Client: The target is replication factor A protein 3 from Gigasporaceae, with this sequence: MSSENPRSPRINSALRAKYRGETVRLIGKVLEASSKTAKLEASDKGQVQVVLKPGLDEPLNPESYIEVIGRVNDDLSIKEYNHLAIRDPFDLEAYDLAVQLWQRYPNIF

The starting minibinder is: SPAGRREHARLVREMMADLTQTLLKRHPGKSDEEIKQMAKKVLWILAGRMAVKAGVKDPAARERLQQAYYDAWMVHFPRVFRREVRRWKAAQ

Structure prediction before any mutation:
Amino acid sequence: MSSENPRSPRINSALRAKYRGETVRLIGKVLEASSKTAKLEASDKGQVQVVLKPGLDEPLNPESYIEVIGRVNDDLSIKEYNHLAIRDPFDLEAYDLAVQLWQRYPNIF
Amino acid sequence: SPAGRREHARLVREMMADLTQTLLKRHPGKSDEEIKQMAKKVLWILAGRMAVKAGVKDPAARERLQQAYYDAWMVHFPRVFRREVRRWKAAQ
Repeated sequence: MSSENPRSPRINSALRAKYRGETVRLIGKVLEASSKTAKLEASDKGQVQVVLKPGLDEPLNPESYIEVIGRVNDDLSIKEYNHLAIRDPFDLEAYDLAVQLWQRYPNIF
Repeated sequence: SPAGRREHARLVREMMADLTQTLLKRHPGKSDEEIKQMAKKVLWILAGRMAVKAGVKDPAARERLQQAYYDAWMVHFPRVFRREVRRWKAAQ
């Protein structure tokens, strides 16, 4: 039984099914965005729809990287609670391997 | 405890081996040095996960802890890496 808080698990697109109804963190590249939704490319290349929280004054920039914190909906979209900009170049393959390894080695991570 | 620390170290070495084999399998045309640098990138990210798990909230302190985990892993990683490359080449 996990009592881990307050850091929600970091996932890729494939792991969304495991975490339906839970709050997660997902890093992805913004492919498209409006005031209400965004489509991200996750670290495993899967596309993820995000329902953005209201009140965003500027649209997310395509080709930028963000980390979304939000709840995984039944349709595998993510309802955003918050997001963070990632400003530096980002190696998606290295990140995805890290995600896979911390899932595989729960007694380390 | 001493026993707990030994088991943790064993698991970390197992993870390093798994990572190395995964990269060798995915990137058969890359040199040993290129694979090593790719593995180090992943280990840096994983060290950050350790710092988050430790519950350190201050960003600067968390980064210092991440560096400390990474540096500790780098004491052993080169030996694990060389062993795994030898095993991979012997199996080809």

Consultant: All structures and binding effects here are computed estimates that still need experimental confirmation.

Client: What is the expected outcome of changing the binder's arginine 49 to lysine?

Consultant: Binding is likely comparable to the starting design. In the binder's second helix, Lys49 still rests against the target's Trp102 and Phe109 but loses arginine's hydrogen bond to the Phe109 backbone, which seems dispensable. The starting design remains the current lead.

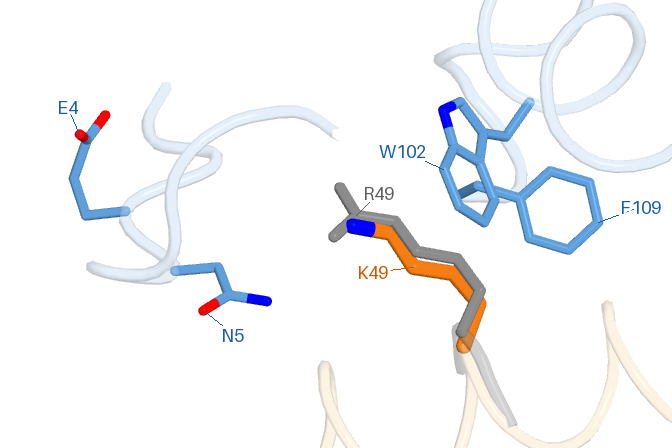
Binder arginine 49 (gray) to lysine (orange), with target Glu4, Asn5, Trp102 and Phe109 (blue). Each close-up shows one of several predicted models, with close polar atoms joined by dashes; the text counts only contacts that most of the models share.

Client: Would you keep a mutant with proline 2 to arginine and glutamate 14 to alanine?

Consultant: Predicted binding doesn't shift, so the current lead stays. Both are in the first helix, where position 2 makes no lasting target contact. Ala14 trades glutamate's packing against the target's Tyr105 for a hydrogen bond through its own backbone.

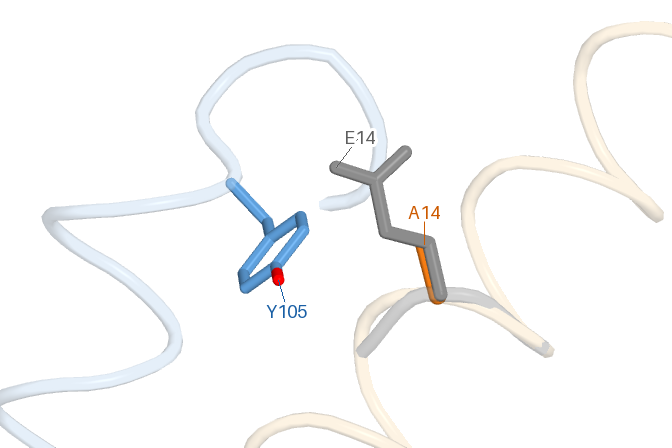
Glutamate 14 to alanine, with target Tyr105.

Client: Is binding worse or better with lysine 41 to methionine and leucine 46 to tyrosine?

Consultant: Far worse in the predictions, so both are dropped. In the second helix, Met41 touches the target's Asp91 and Ala94 but cannot form lysine's salt bridge to Asp91. Leu46 nestles among target Ala98, Leu101, Trp102 and Phe109; tyrosine loses Ala98 and Phe109, though it hydrogen-bonds to the Tyr105 backbone. Binder Arg49 also ends up near the target's like-charged Arg10. Lost charge pairing, crowding or both could be responsible.

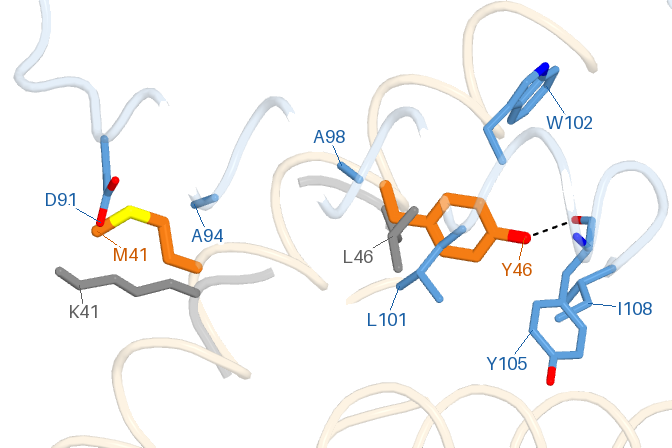
Leucine 46 to tyrosine and lysine 41 to methionine, with target residues including Asp91, Ala98, Leu101 and Trp102.

Client: Is a mutant with arginine 49 to methionine and methionine 50 to glutamine predicted to bind more strongly?

Consultant: Yes, it appears to, and it becomes the current lead. Met49 keeps the target's Trp102 and gives up Phe109 for Arg10. Gln50 only grazes target Ile108 and Phe109, where methionine packed, and binder Lys53 shifts onto Trp102. A neutral chain may suit Arg10 better than another positive charge, but the pair shares the credit.

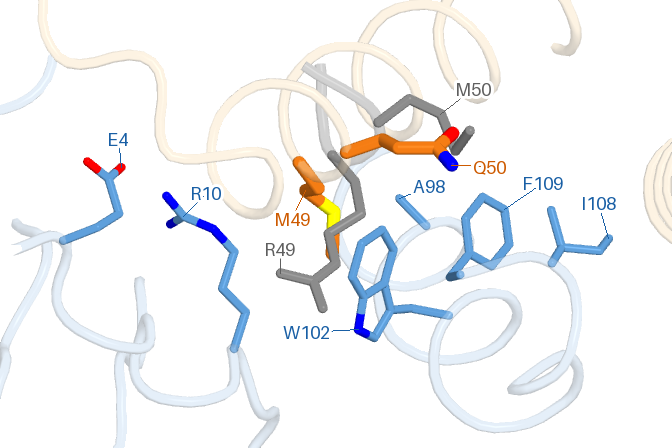
Arginine 49 to methionine and methionine 50 to glutamine, with target residues including Arg10, Trp102, Ile108 and Phe109.

Client: Where does histidine 8 to tyrosine stand against the current lead?

Consultant: Level in predicted binding, so it is not adopted. Either ring in the first helix leans on the target's Ile108, and a new hydrogen bond from binder Gln50 to that residue's backbone brings no evident gain.

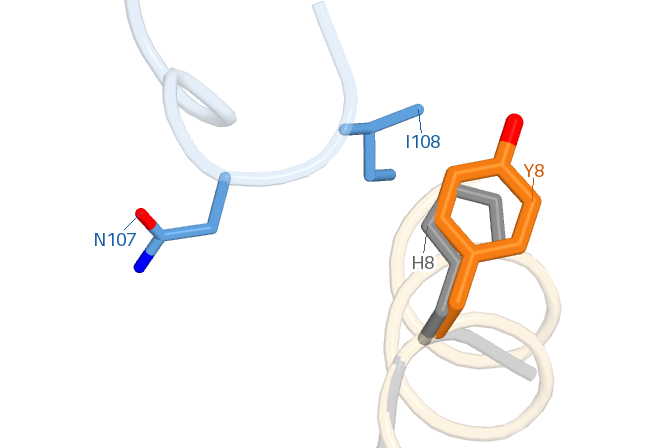
Histidine 8 to tyrosine, with target Asn107 and Ile108.

Client: What does aspartate 18 to threonine do to affinity?

Consultant: It is expected to leave it alone, and Asp18 stays. Threonine preserves the first helix's hydrogen bond to the target's Tyr105, while losing the packing there and the salt bridge to Arg104. That charge pair appears nonessential.

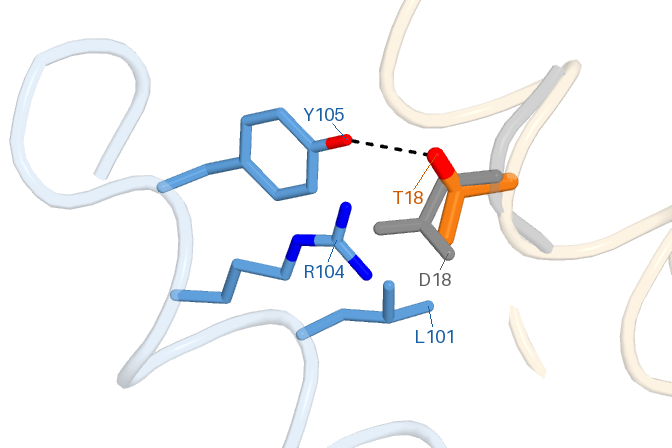
Aspartate 18 to threonine, with target Leu101, Arg104 and Tyr105.

Client: What should I expect from methionine 49 to leucine?

Consultant: Binding is likely impaired, so Met49 stays. Both residues touch the target's Arg10 and Trp102, so the contacts don't explain the difference. Perhaps flexible, unbranched methionine fits better; being neutral and hydrophobic is apparently not enough.

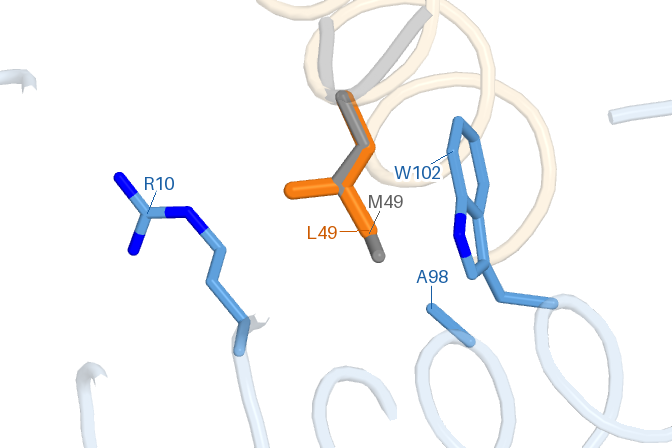
Methionine 49 to leucine, with target Arg10, Ala98 and Trp102.

Client: Would you keep or drop valine 42 to phenylalanine?

Consultant: Drop it; predicted binding suffers badly. Val42, in the second helix, fits against the target's helical Ala94, Leu97 and Ala98. Phenylalanine loses Ala98, and binder Arg26 loses its hold on target Glu93 and Leu97. The ring is probably too large for such close helix packing.

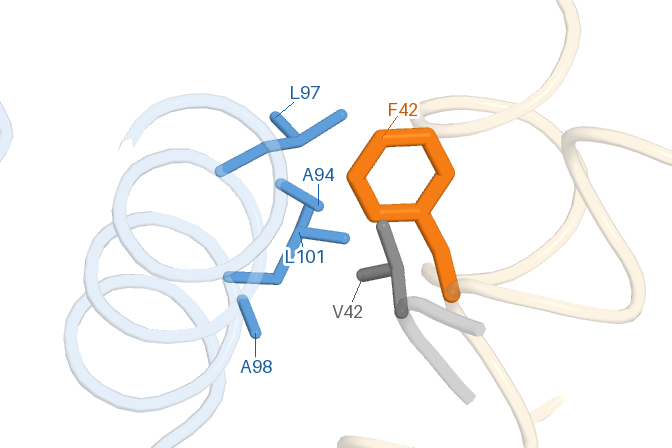
Valine 42 to phenylalanine, with target Ala94, Leu97, Ala98 and Leu101.

Client: Is binding worse or better with threonine 22 to phenylalanine and valine 56 to asparagine?

Consultant: Neither, by prediction, so neither is retained. Phe22, in the first helix, settles on the target's Leu97, which threonine only brushes. Binder Arg26 meanwhile lets go of Leu97 and Glu93, possibly offsetting that. Loop position 56 has no lasting target contact either way.

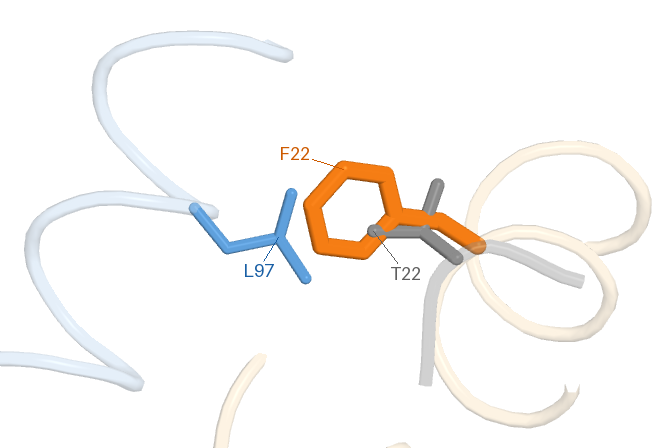
Threonine 22 to phenylalanine, with target Leu97.

Client: Is glutamate 14 to alanine, on its own, predicted to strengthen binding?

Consultant: No, it appears comparable, and the current lead stands. Alanine scarcely reaches the target's Tyr105, suggesting that glutamate's packing there contributes little.

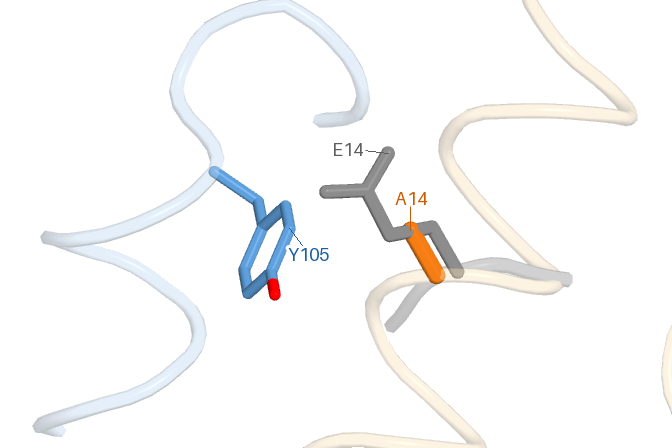
Glutamate 14 to alanine, with target Tyr105.

Client: Where does valine 42 to phenylalanine with tryptophan 73 to phenylalanine stand?

Consultant: Far behind the current lead in predicted binding, so both are discarded. Phe73, in the third helix, maintains tryptophan's contact with the target's Phe109. Phe42 again misses target Ala98, and binder Leu23 comes off target Leu97. Since Phe42 alone causes a large predicted loss, it is the likely cause.

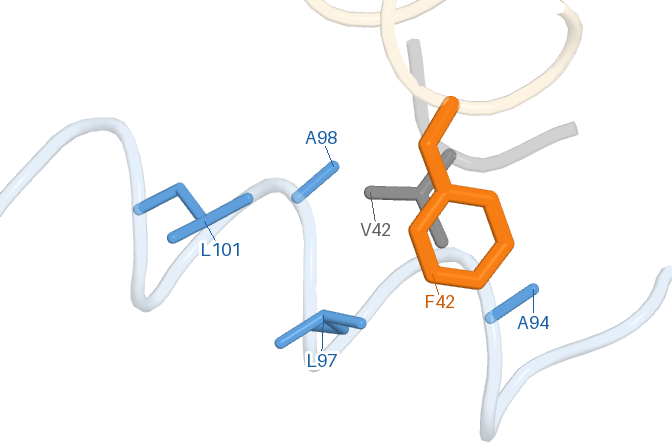
Valine 42 to phenylalanine, with target Ala94, Leu97, Ala98 and Leu101.

Client: What do leucine 23 to asparagine and methionine 38 to phenylalanine do to affinity?

Consultant: Computed affinity holds steady, and neither is adopted. Asn23 gives up leucine's contact with the target's Leu97, which binder Leu19 and Thr22 now cover. Phe38, in the second helix, lies against target Glu93 and Ala94, whereas methionine just skims Glu93. Gains and losses may balance.

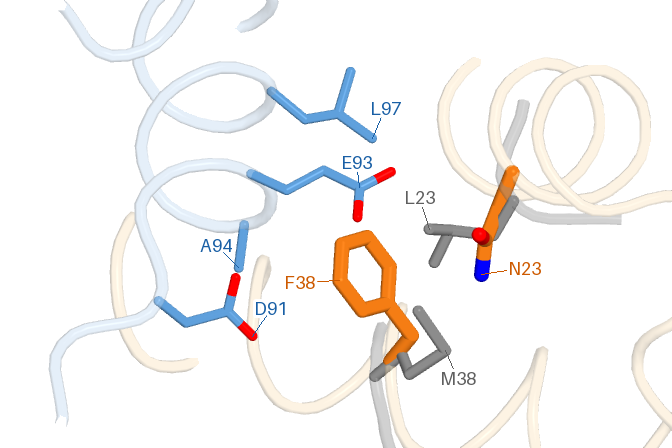
Methionine 38 to phenylalanine and leucine 23 to asparagine, with target Asp91, Glu93, Ala94 and Leu97.

Client: What is the outlook for valine 75 to alanine?

Consultant: Binding is likely comparable, so Val75 stays. Neither side chain at this third-helix position engages the target consistently.

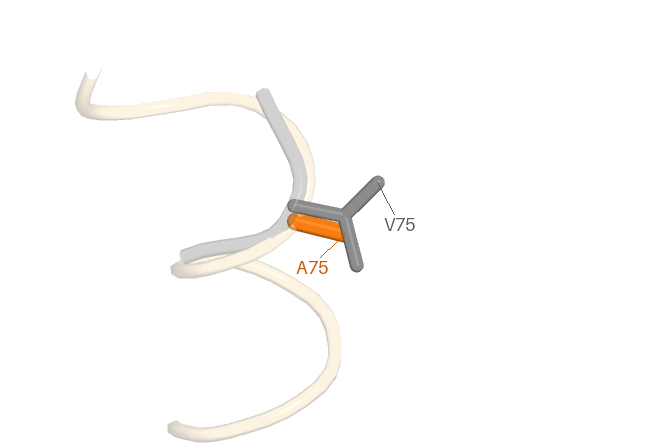
Valine 75 to alanine, with no target residue close enough to draw.

Client: Would you keep or drop valine 52 to glutamate?

Consultant: Keep it; predicted binding improves, making this mutant the current lead. Val52, in the second helix, has no stable target partner by this stage. Glutamate forms a salt bridge with Arg10 in a target loop, and that pairing of opposite charges plausibly explains the gain.

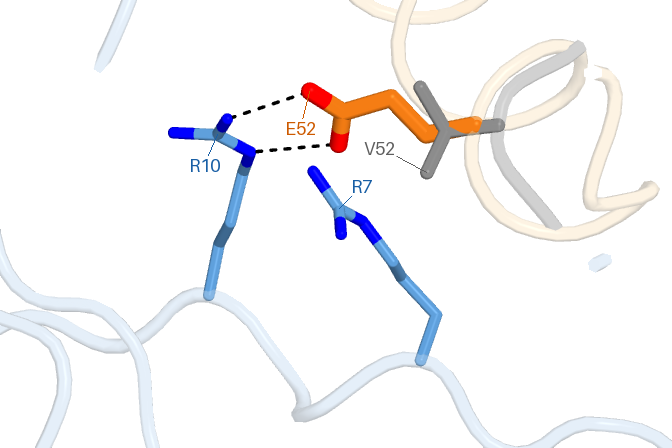
Valine 52 to glutamate, with target Arg7 and Arg10.

Client: Is binding worse or better with threonine 22 to phenylalanine and glutamine 50 to methionine?

Consultant: It is modelled as unchanged, so the current lead holds. Phe22 again gains the target's Leu97 as binder Arg26 disengages. Gln50 now sits against target Trp102 and Phe109, and methionine does likewise. This hints that Met49 matters more than Gln50 in their earlier joint gain, without isolating it.

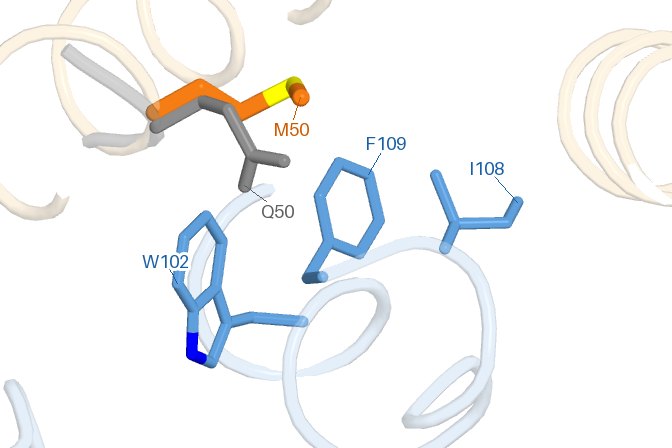
Glutamine 50 to methionine, with target Trp102, Ile108 and Phe109.

Client: Is histidine 27 to tyrosine predicted to bind more strongly?

Consultant: No, it appears comparable, and His27 stays. From the loop after the first helix, either side chain can hydrogen-bond to the target's Glu93.

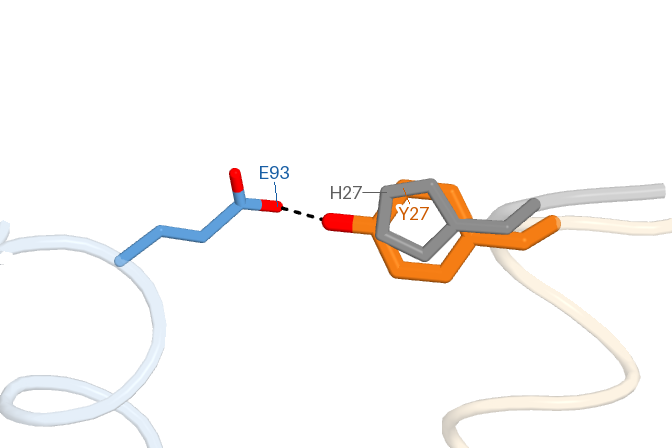
Histidine 27 to tyrosine, with target Glu93.

Client: Where does leucine 23 to tyrosine with leucine 46 to valine stand?

Consultant: Level with the current lead in the predictions, so neither carries forward. Tyr23 keeps the target's Leu97 and adds Glu93. The shorter Val46 retains target Ala98 and Phe109 but loses Leu101 and Trp102, while binder Met15 picks up Phe109. A smaller hydrophobic residue seems tolerable at 46, at least in this pairing.

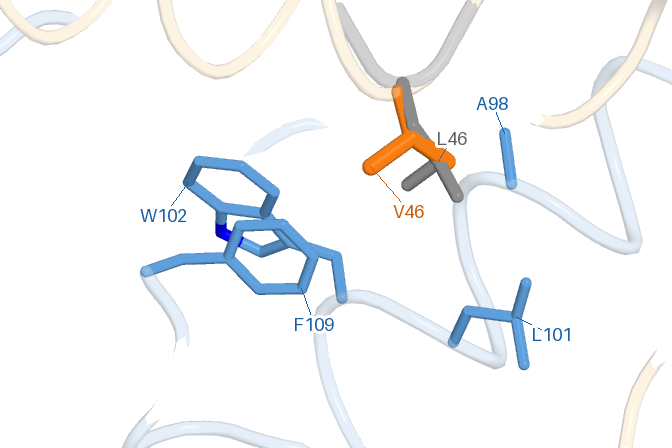
Leucine 46 to valine, with target Ala98, Leu101, Trp102 and Phe109.

Client: What do histidine 27 to tyrosine and glutamate 52 to valine do to affinity?

Consultant: They are predicted to reduce it, so both are dropped. Tyr27 still hydrogen-bonds to the target's Glu93, though binder Arg26 loses its salt bridge there. Val52 hardly reaches target Arg10 and cannot pair with its charge. Tyr27 alone makes no difference, which points to the loss of Glu52.

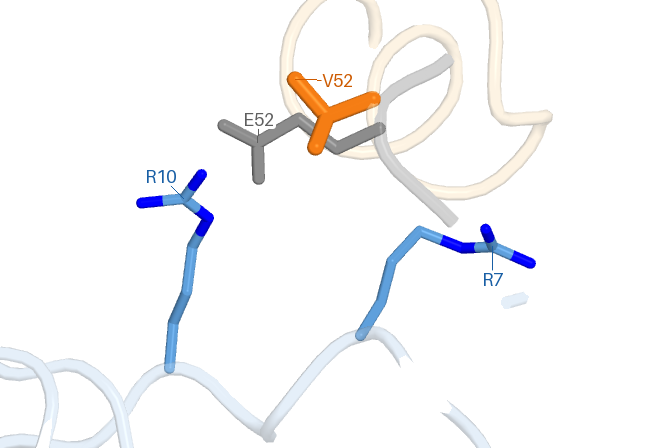
Glutamate 52 to valine, with target Arg7 and Arg10.

Client: What is expected from glutamate 14 to alanine in the current lead?

Consultant: Binding is again likely comparable, and Glu14 stays. Most of the contact with the target's Tyr105 disappears, at no apparent cost.

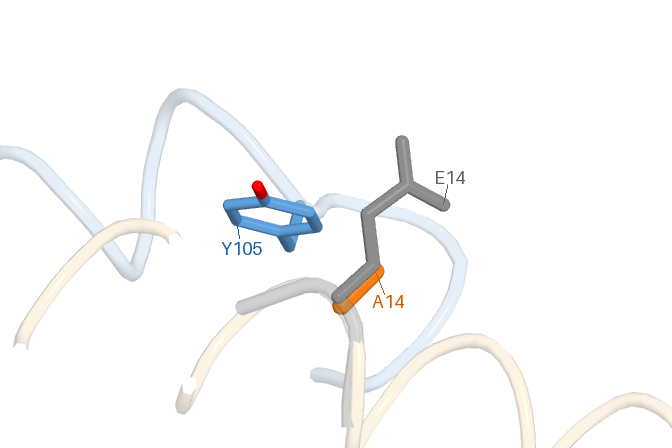
Glutamate 14 to alanine, with target Tyr105.

Client: Which design is best overall?

Consultant: The one combining arginine 49 to methionine, methionine 50 to glutamine and valine 52 to glutamate. It is predicted to bind far better than the start, with a confidently modelled interface. Its sequence is: SPAGRREHARLVREMMADLTQTLLKRHPGKSDEEIKQMAKKVLWILAGMQAEKAGVKDPAARERLQQAYYDAWMVHFPRVFRREVRRWKAAQ

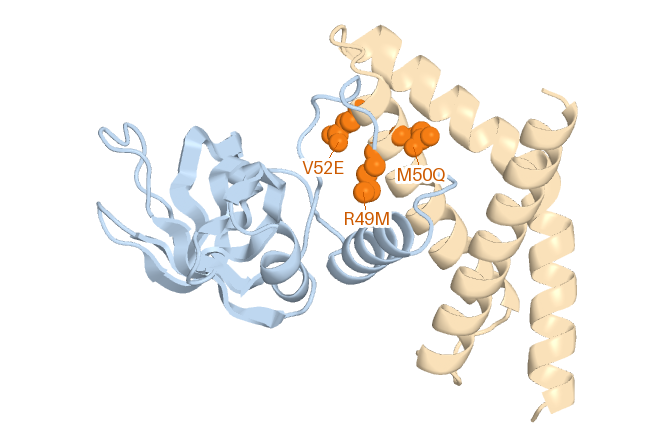
The final complex, target pale blue and binder pale orange, with side chains that differ from the start as orange spheres.

Client: What does this target want from a binder?

Consultant: The predictions favor close hydrophobic packing along the target's helix from Ala94 to Trp102, and against Ile108 and Phe109 in the loop beyond. Binder Val42, Ile45 and Leu46 cover the helix, while Leu11, Val12, Met15, Leu19 and Trp73 complete the patch. Of these, only 42, 46 and 73 are varied here.

Near the target's Arg10, the predictions favor methionine at binder position 49 and glutamate at 52. Binder positions 8, 14, 18, 22, 23, 27 and 50 tolerate the alternatives tried, and extra contacts there bring no clear gain.

Keep position 42 small, avoiding phenylalanine, and avoid leucine at 49 or giving up the negative charge at 52. Also avoid combining tyrosine at 46 with methionine at 41; the predictions favor keeping Leu46 along with Lys41, which pairs with the target's Asp91.